User: The target is a bacterial DUF4367 domain-containing protein: MNIRCLKGFILCFLTILCGSAQAAPLDPCALLTKQEAETLTGEGITAPELKDSHNPLGQRMCLYTTGTTSRLIQVSVIRTADMTPKVLKHGQSAAKVYQGTKEMLVPMEKVSGIGDDACWGTPGLHILKGETYVLISVGNTNKRENLDLARRIADKVLSRL

The starting nanobody, numbered sequentially along its chain: QVQLVESGGGLVQAGGSLRLSCTASGRTDSIIRMAWFRQAPGKEREFLATVILDENKTYYMDSVKGRFTISRDKGKNTVYLQMDSLKPEDTAVYYCTALGMNYGIAPYWGQGTQVTVSS

A model of the two together, with the target as the first chain:
């Protein structure tokens, strides 16, 4: 039988492998749109800024700056799948990063009903959902309205995980 | 990204004092809080004190409140732990930690400095 059937089968295997290798890192700017940030803050937002320092934990963040008050909103993510192979080989995970950070959050307030676990403490709202750790920072954690805003942002962000 | 180096540990008599220092280097401009932990042999690591840099607010574990004081030098990226009225139970390795926003949401840890309090 001719080579065309073998090429199709081999291409199918390569397509599966390439599809797995083509998974993009999590983009935190895709988790909260400019328009959603504008609705939630009641202010204009400059273009959201993706920041990626290429650290071994695969952390990326999106910055939103309000035009009137110059408030800085950050959505930071760490996903286990985005960690470098060296870090994964040593047994790191988003859950372990979350737990390690939670240990130093004093004072800390446990937050129910968000993700698998969540807590409030400087610099913001810390959320674990599956193998993704999300930090939402909107301002001083001593102000209750900032927790309320962070919760609303979390609703949008987590719906897209 | 951020490196933390502790110093000031050593041997001290009960009732004495030590001052630990922790100097941060690297991308320190986004550090939001720094803290001290300690770990005695065979025990879990315990939180001692923290400073939230933007608010310049400090918090202490009840067991060290009144004896330990965390402070910072704004010009030097340095945090201190003044330890007074030391007890043999304070014998441990003391660790500095830092948390930043822009470079990682995982804490950075120093290598530790040994404090030994003899009776």
């Amino acid at each position: 039988m001719n080579i065309r059937c073998l090429k199709g089968f081999i291409l199918c295997f390569l397509t599966i492998l390439c599809g797995s290798a083509q998974a993009a890192p999590l983009d935190p700017c895709a988790l909260l749109t400019k328009q959603e940030a504008e609705t939630l803050t009641g202010e204009g937002i400059t273009a959201p800024e993706l920041k990626d320092s290429h650290n071994p934990l695969g952390q990326r963040m999106c910055l939103y700056t309000t035009g009137t008050t110059s408030r800085l909103i950050q959505v930071s993510v760490i996903r286990t799948a985005d960690m470098t192979p060296k870090v994964l080989k040593h047994g790191q995970s988003a859950a372990k990063v979350y737990q390690g950070t939670k240990e130093m959050l004093v004072p800390m307030e446990k937050v129910s009903g968000i993700g698998d676990d969540a807590c409030w403490g400087t610099p913001g709202l810390h959320i674990l959902k599956g193998e993704t750790y999300v930090l939402i920072s909107v301002g001083n954690t001593n102000k209750r309205e900032n927790l309320d805003l962070a919760r609303r942002i979390a609703d949008k962000v987590l719906s897209r995980l | 990204q951020v490196q933390l180096v502790e110093s000031g540990g050593g041997l001290v008599q009960a009732g004495g004092s030590l001052r630990l220092s922790c100097t941060a280097s690297g991308r320190t401009d986004s550090i939001i809080r720094m803290a001290w932990f300690r770990q005695a042999p065979g025990k879990e690591r315990e939180f001692l004190a923290t400073v939230i840099l933007d608010e310049n607010k400090t918090y202490y574990m009840d067991s060290v409140k009144g004896r330990f004081t965390i402070s910072r030098d704004k010009g030097k990226n340095t945090v201190y732990l003044q330890m007074d009225s030391l007890k043999p139970e304070d014998t441990a390795v003391y660790y500095c930690t830092a948390l930043g926003m822009n470079y990682g949401i995982a804490p950075y840890w120093g290598q530790g400095t040994q404090v030994t309090v003899s009776s």

Expert: All structures and binding effects here are predictions, not measurements, and may be mistaken.

User: What does M101N/A106K do? In CDR3, M101 packs against target Q74 and P123, while A106 grazes target L57, V97 and T101.

Expert: It ranks far worse, with no reliable pose. Losing methionine's hydrophobic packing or adding a long, charged lysine could be responsible. The starting design remains the template.

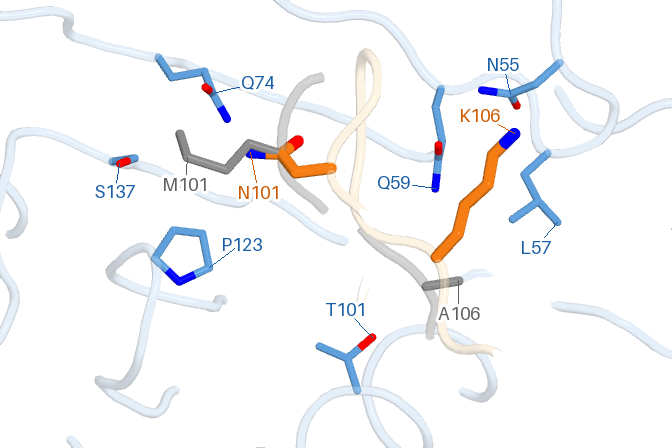
M101N/A106K near target L57, Q74 and P123, with old side chains gray, new ones orange and target residues blue. Each close-up shows one of several predicted models, with close polar atoms joined by dashes; the text follows the consensus of the predictions, so the two can differ.

User: And I52Y? This CDR2 isoleucine rests against target T122.

Expert: The mutation is predicted to weaken binding greatly. No dependable pose emerges, perhaps because tyrosine's ring needs more room than this spot offers.

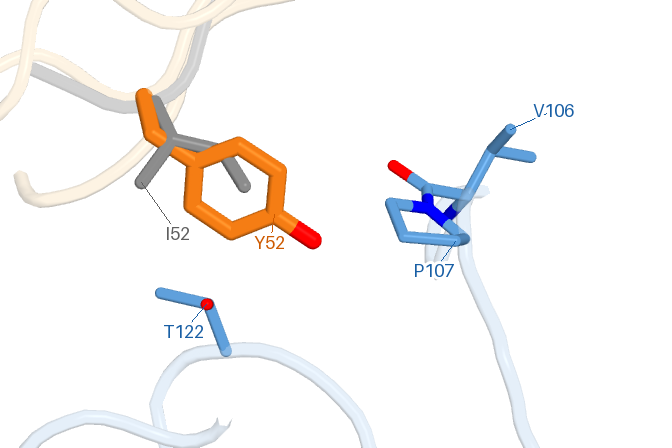
I52Y overlaid on the template's pose, near target V106, P107 and T122.

User: Y103 in CDR3 hydrogen-bonds through its backbone to target N55. How does Y103V fare?

Expert: It ranks about the same, so the template stays. Valine only brushes target N55 and Q59. Binder I105 gains packing on target Q59 and S76, while binder R33 loses it on target L105. The ring seems dispensable here.

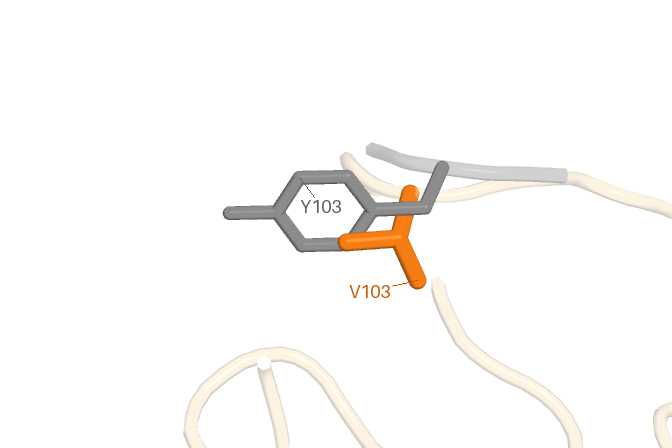
Y103V, with no target residue close enough to draw.

User: What about I52H/T97F? I52 contacts target T122, and T97 in CDR3 lightly touches target M104.

Expert: This candidate underperforms badly in silico and cannot be placed with confidence. Both mutations introduce rings, so crowding is plausible at either site.

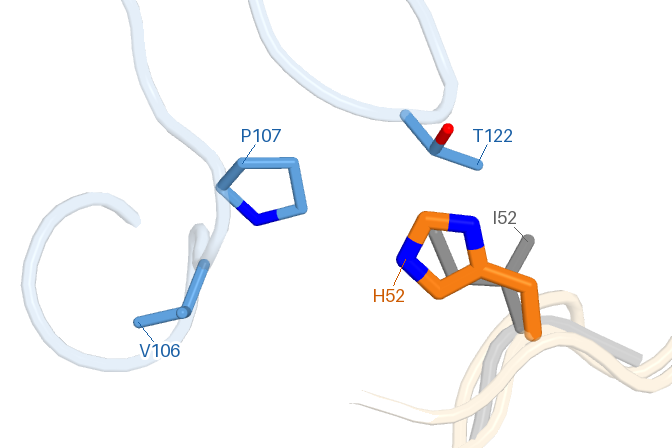
I52H overlaid on the template's pose, near target V106, P107 and T122.

User: Does I52F, at that same contact with target T122, behave differently?

Expert: It too ranks far worse, without a trustworthy pose. Phenylalanine lacks tyrosine's hydroxyl, so ring size or shape is a likelier problem than polarity.

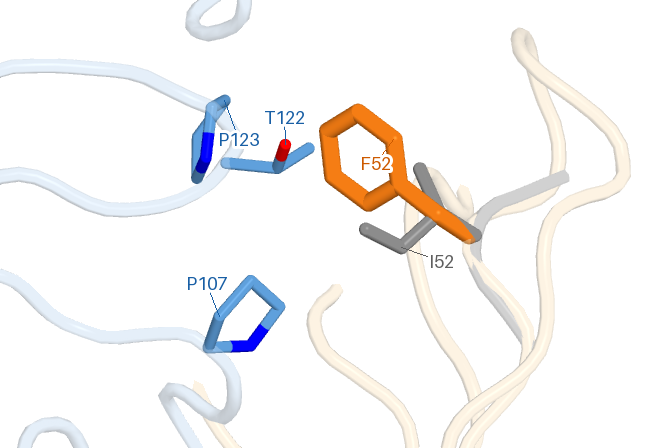
I52F overlaid on the template's pose, near target P107, T122 and P123.

User: Take I32L/Y59W/Y103K. I32 in CDR1 packs on target T122 and P123, Y59 in CDR2 on target V106 and P107, and Y103 has its backbone bond to target N55.

Expert: Predicted binding is severely impaired, and the pose is uncertain. Altered branching, a larger ring and a new charge arrive together, so their effects cannot be separated.

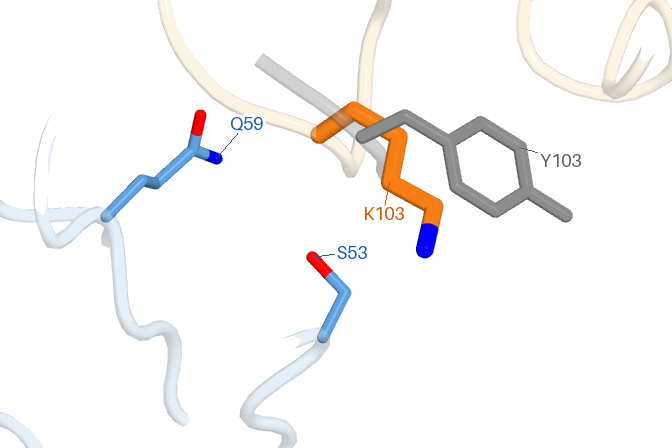
Y103K overlaid on the template's pose, near target S53 and Q59.

User: How about R33H/Y103L/I105M? R33 in CDR1 hydrogen-bonds to the backbone of target M104, V106 and T122 and packs on M104 and L105. Y103 bonds to target N55. I105 in CDR3 makes backbone bonds to target Q59 and T101 and packs on I78, Y133 and L135.

Expert: The modelled interface deteriorates. H33 keeps only packing on target M104, L103 leans on target Q59, and M105 spreads over target Q59, S76, V77, I78, Y133, V134 and L135. Binder I52 and L99 lose target T122 and T101, respectively. Methionine's wider reach may not repay the lost hydrogen bonds.

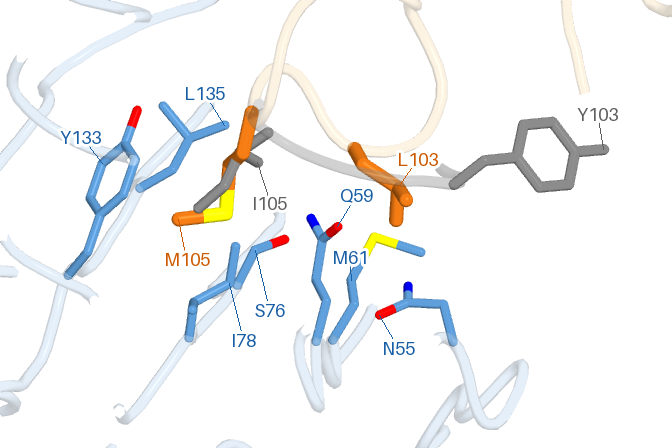
I105M and Y103L near target N55, Q59, I78, Y133 and L135.

User: And I32Q/A35L/L99Y? I32 sits on target T122 and P123, A35 in CDR1 skims target M104, and L99 in CDR3 packs on target T101 and M104.

Expert: It ranks far worse and yields no convincing pose. Glutamine makes a hydrophobic contact polar, while the other mutations add bulk near target M104; any could contribute.

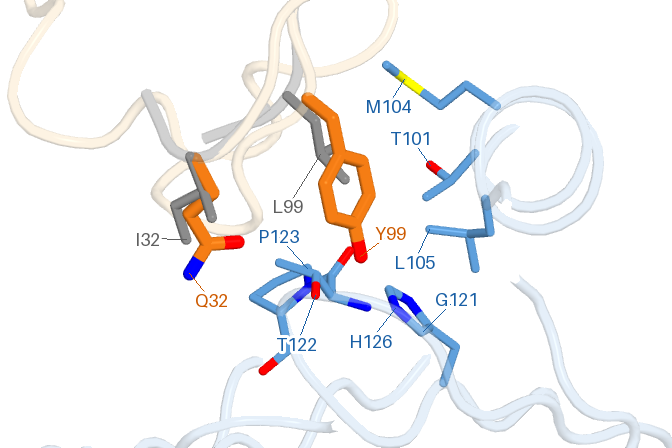
L99Y and I32Q overlaid on the template's pose, near target T101, M104, T122 and P123.

User: What about Y103L alone, at the backbone bond to target N55?

Expert: The ranking is essentially unchanged, and the template stays. Like valine, leucine just grazes target N55 and Q59. This suggests that R33H/Y103L/I105M suffers from one or both of its other mutations.

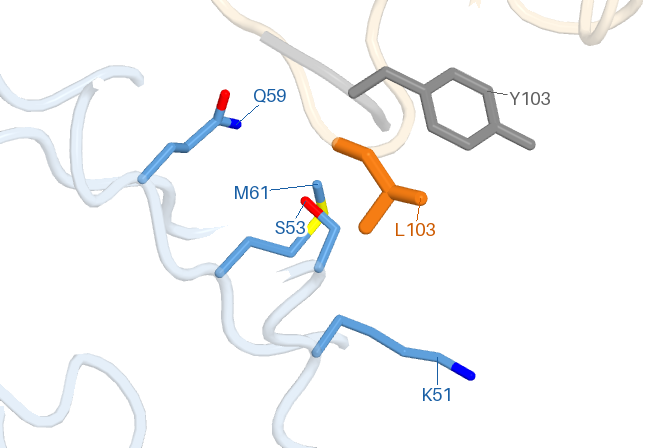
Y103L near target K51, S53, Q59 and M61.

User: Consider G104S/A106G/P107Y in CDR3. G104 makes a backbone bond to target Q59, A106 grazes target L57, V97 and T101, and P107 packs on target G100, T101 and M104.

Expert: The candidate heavily underperforms in silico, with no reliable placement. Glycine permits unusual backbone angles and proline restricts them, so these swaps may reshape the loop.

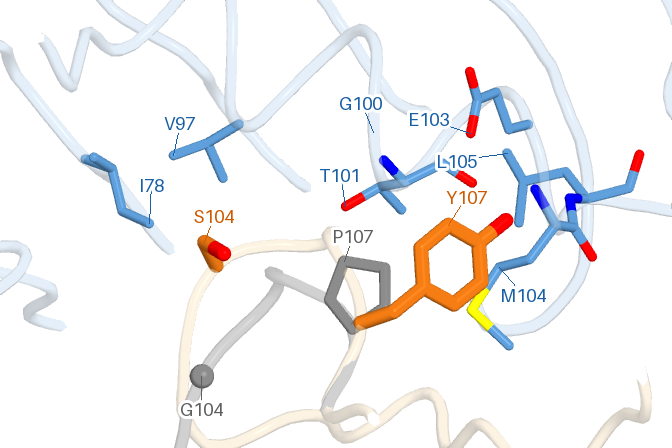
P107Y and G104S overlaid on the template's pose, near target G100, T101 and M104.

User: What of R33T/A98T/G104S? R33 bonds to the backbone of target M104, V106 and T122, A98 in CDR3 brushes target M104, and G104 bonds to target Q59.

Expert: Binding is predicted to weaken sharply, and no pose is dependable. G104S recurs, which makes it a suspect, though threonine also lacks arginine's reach.

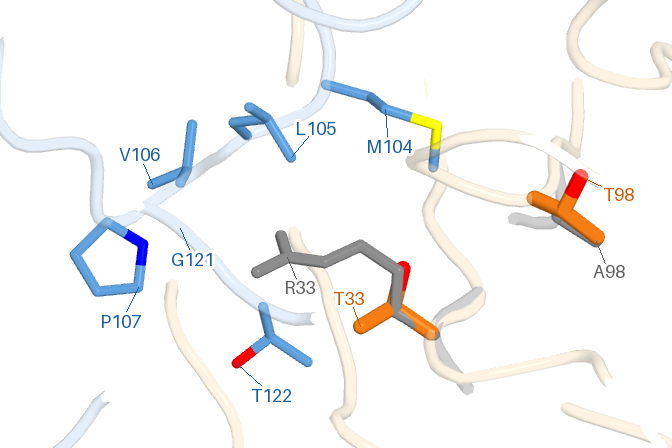
R33T and A98T overlaid on the template's pose, near target M104, V106 and T122.

User: How does Y59H/I105N do? Y59 lies against target V106 and P107, and I105 against target I78, Y133 and L135, with backbone bonds to Q59 and T101.

Expert: It ranks worse. H59 preserves tyrosine's contacts. N105 hydrogen-bonds to target S76 but loses the backbone bonds and, of the packing, keeps only target L135. A polar amide probably suits this hydrophobic patch poorly.

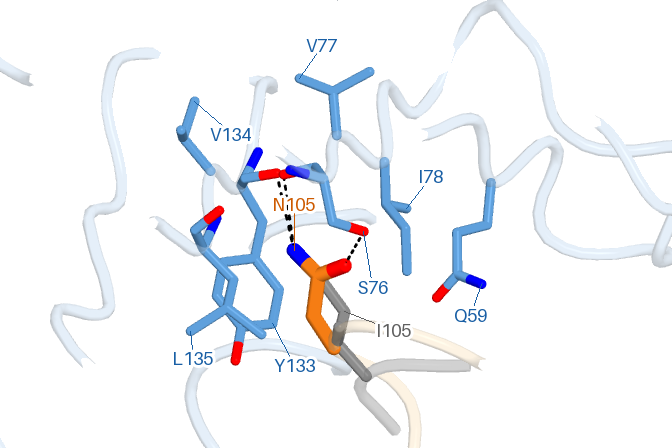
I105N near target S76, I78, Y133 and L135.

User: And Y59H/L99F? Y59 contacts target V106 and P107, and L99 target T101 and M104.

Expert: This one ranks far worse, and its pose is unreliable. Since H59 keeps its contacts in the previous candidate, phenylalanine's bulk is the likelier cause, though it is not tested alone.

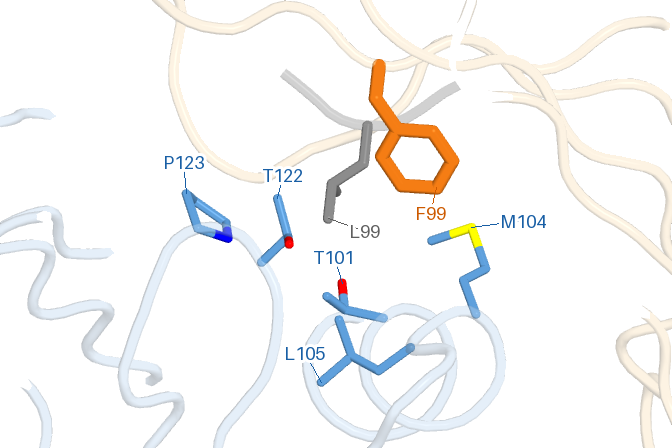
L99F near target T101, M104 and P123.

User: What does I105P do? I105 has that packing on target I78, Y133 and L135, plus backbone bonds to Q59 and T101.

Expert: The modelled interface improves, and this becomes the template. Proline keeps the packing and the bond to target Q59 but loses the one to T101. Binder M101 gains target L135, and binder Y103 gains target K51 and D52. Binder R33 and L99 stop packing on target M104, and R33 loses its bond to target T122. Proline may hold CDR3 in a favorable shape while still covering the hydrophobic patch.

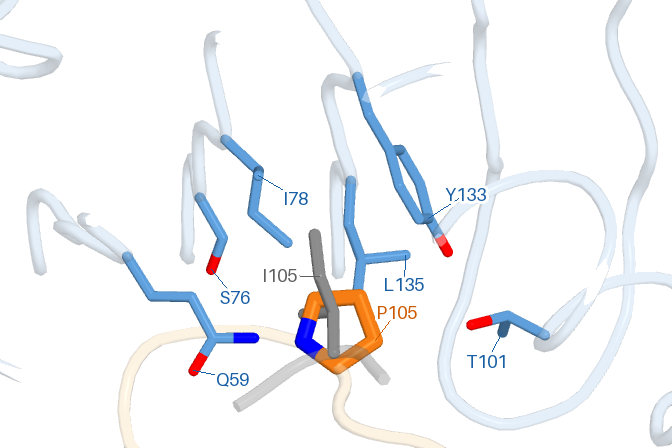
I105P near target Q59, I78, T101, Y133 and L135.

User: What about M101R/G104R/Y108N in CDR3? M101 now packs on target P123 and L135, G104 skims target Q59 and S76, and Y108 grazes target M104.

Expert: It is predicted to impair binding severely, leaving no credible pose. Charge at a hydrophobic contact or bulk in place of glycine could explain that, and Y108N may contribute.

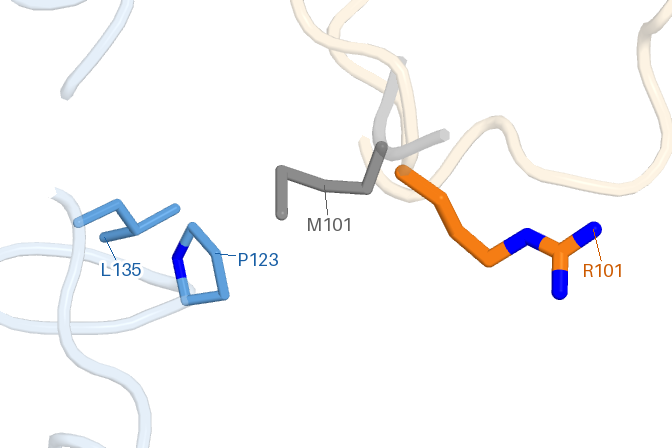
M101R overlaid on the template's pose, near target P123 and L135.

User: And N102D/A106R in CDR3? N102 lightly touches target S53, N55 and Q59, and A106 just brushes Q59.

Expert: The pair outperforms the template in silico and replaces it. D102 hydrogen-bonds to target S53 and N55, with a backbone bond to N55 too, and R106 packs on target L57. Aspartate is a good hydrogen-bond acceptor and arginine reaches farther than alanine, so either or both may help.

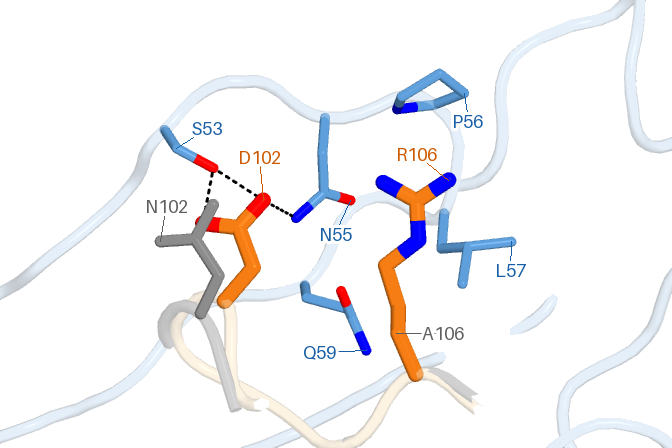
N102D/A106R near target S53, N55, L57 and Q59.

User: How does R33I/D54E/G100A fare? R33 now packs on target L105 and bonds to the backbone of V106. D54 in CDR2 and G100 in CDR3 have no steady target contact.

Expert: It is predicted to strengthen binding and becomes the template. I33 trades arginine's contacts for packing on target T122, while E54 and A100 still make no lasting contact. Isoleucine may fit more neatly, or alanine may stiffen CDR3, but the contacts do not settle it.

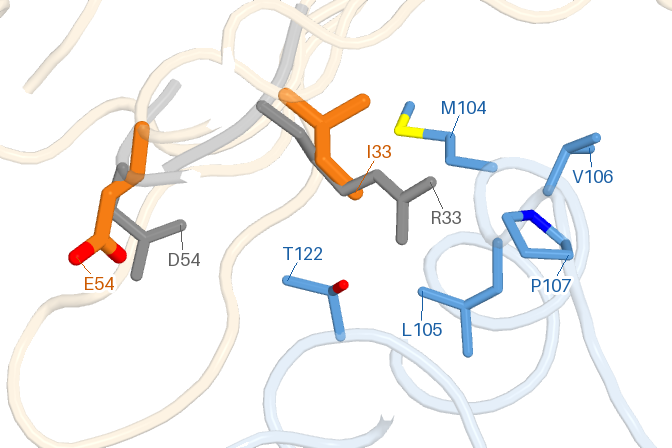
R33I and D54E near target L105, V106 and T122.

User: Which design is best overall, and what does this target want?

Expert: The best carries R33I/D54E/G100A/N102D/I105P/A106R and ranks far better than the start, with a confidently modelled interface: QVQLVESGGGLVQAGGSLRLSCTASGRTDSIIIMAWFRQAPGKEREFLATVILEENKTYYMDSVKGRFTISRDKGKNTVYLQMDSLKPEDTAVYYCTALAMDYGPRPYWGQGTQVTVSS

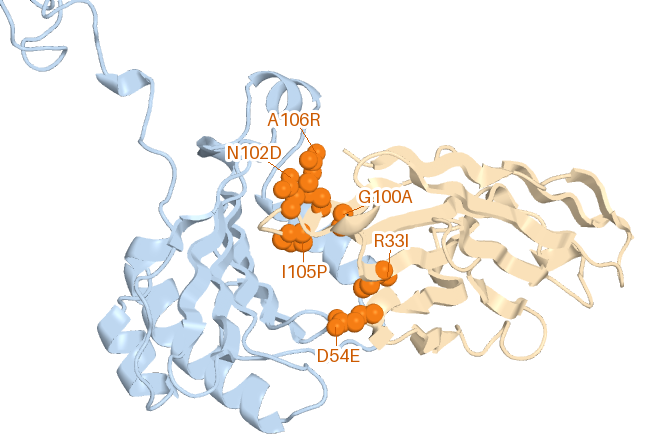
The final complex, target pale blue and binder pale orange, with side chains that differ from the start as orange spheres.

The predictions favor a compact, nonpolar residue at binder position 105, especially proline, against target I78, Y133 and L135. Nearby, they favor binder M101 on target P123 and L135, an acceptor such as D102 toward target S53 and N55, and a long side chain such as R106 over target L57, though those last mutations are only tested together. Binder position 103 tolerates valine or leucine in the starting design.

Elsewhere, the favored design places binder I32 and I33 on target P123 and T122, binder F47 and Y59 on target V106, and binder L99 on target T101. Binder F37, P107 and W109 surround target M104, and framework R45 forms a salt bridge with target E103.

The predictions argue most clearly against aromatic rings at binder position 52. On evidence from combined mutations, they also disfavor rings at binder 99, polar residues at 101 or 105, and replacing binder G104.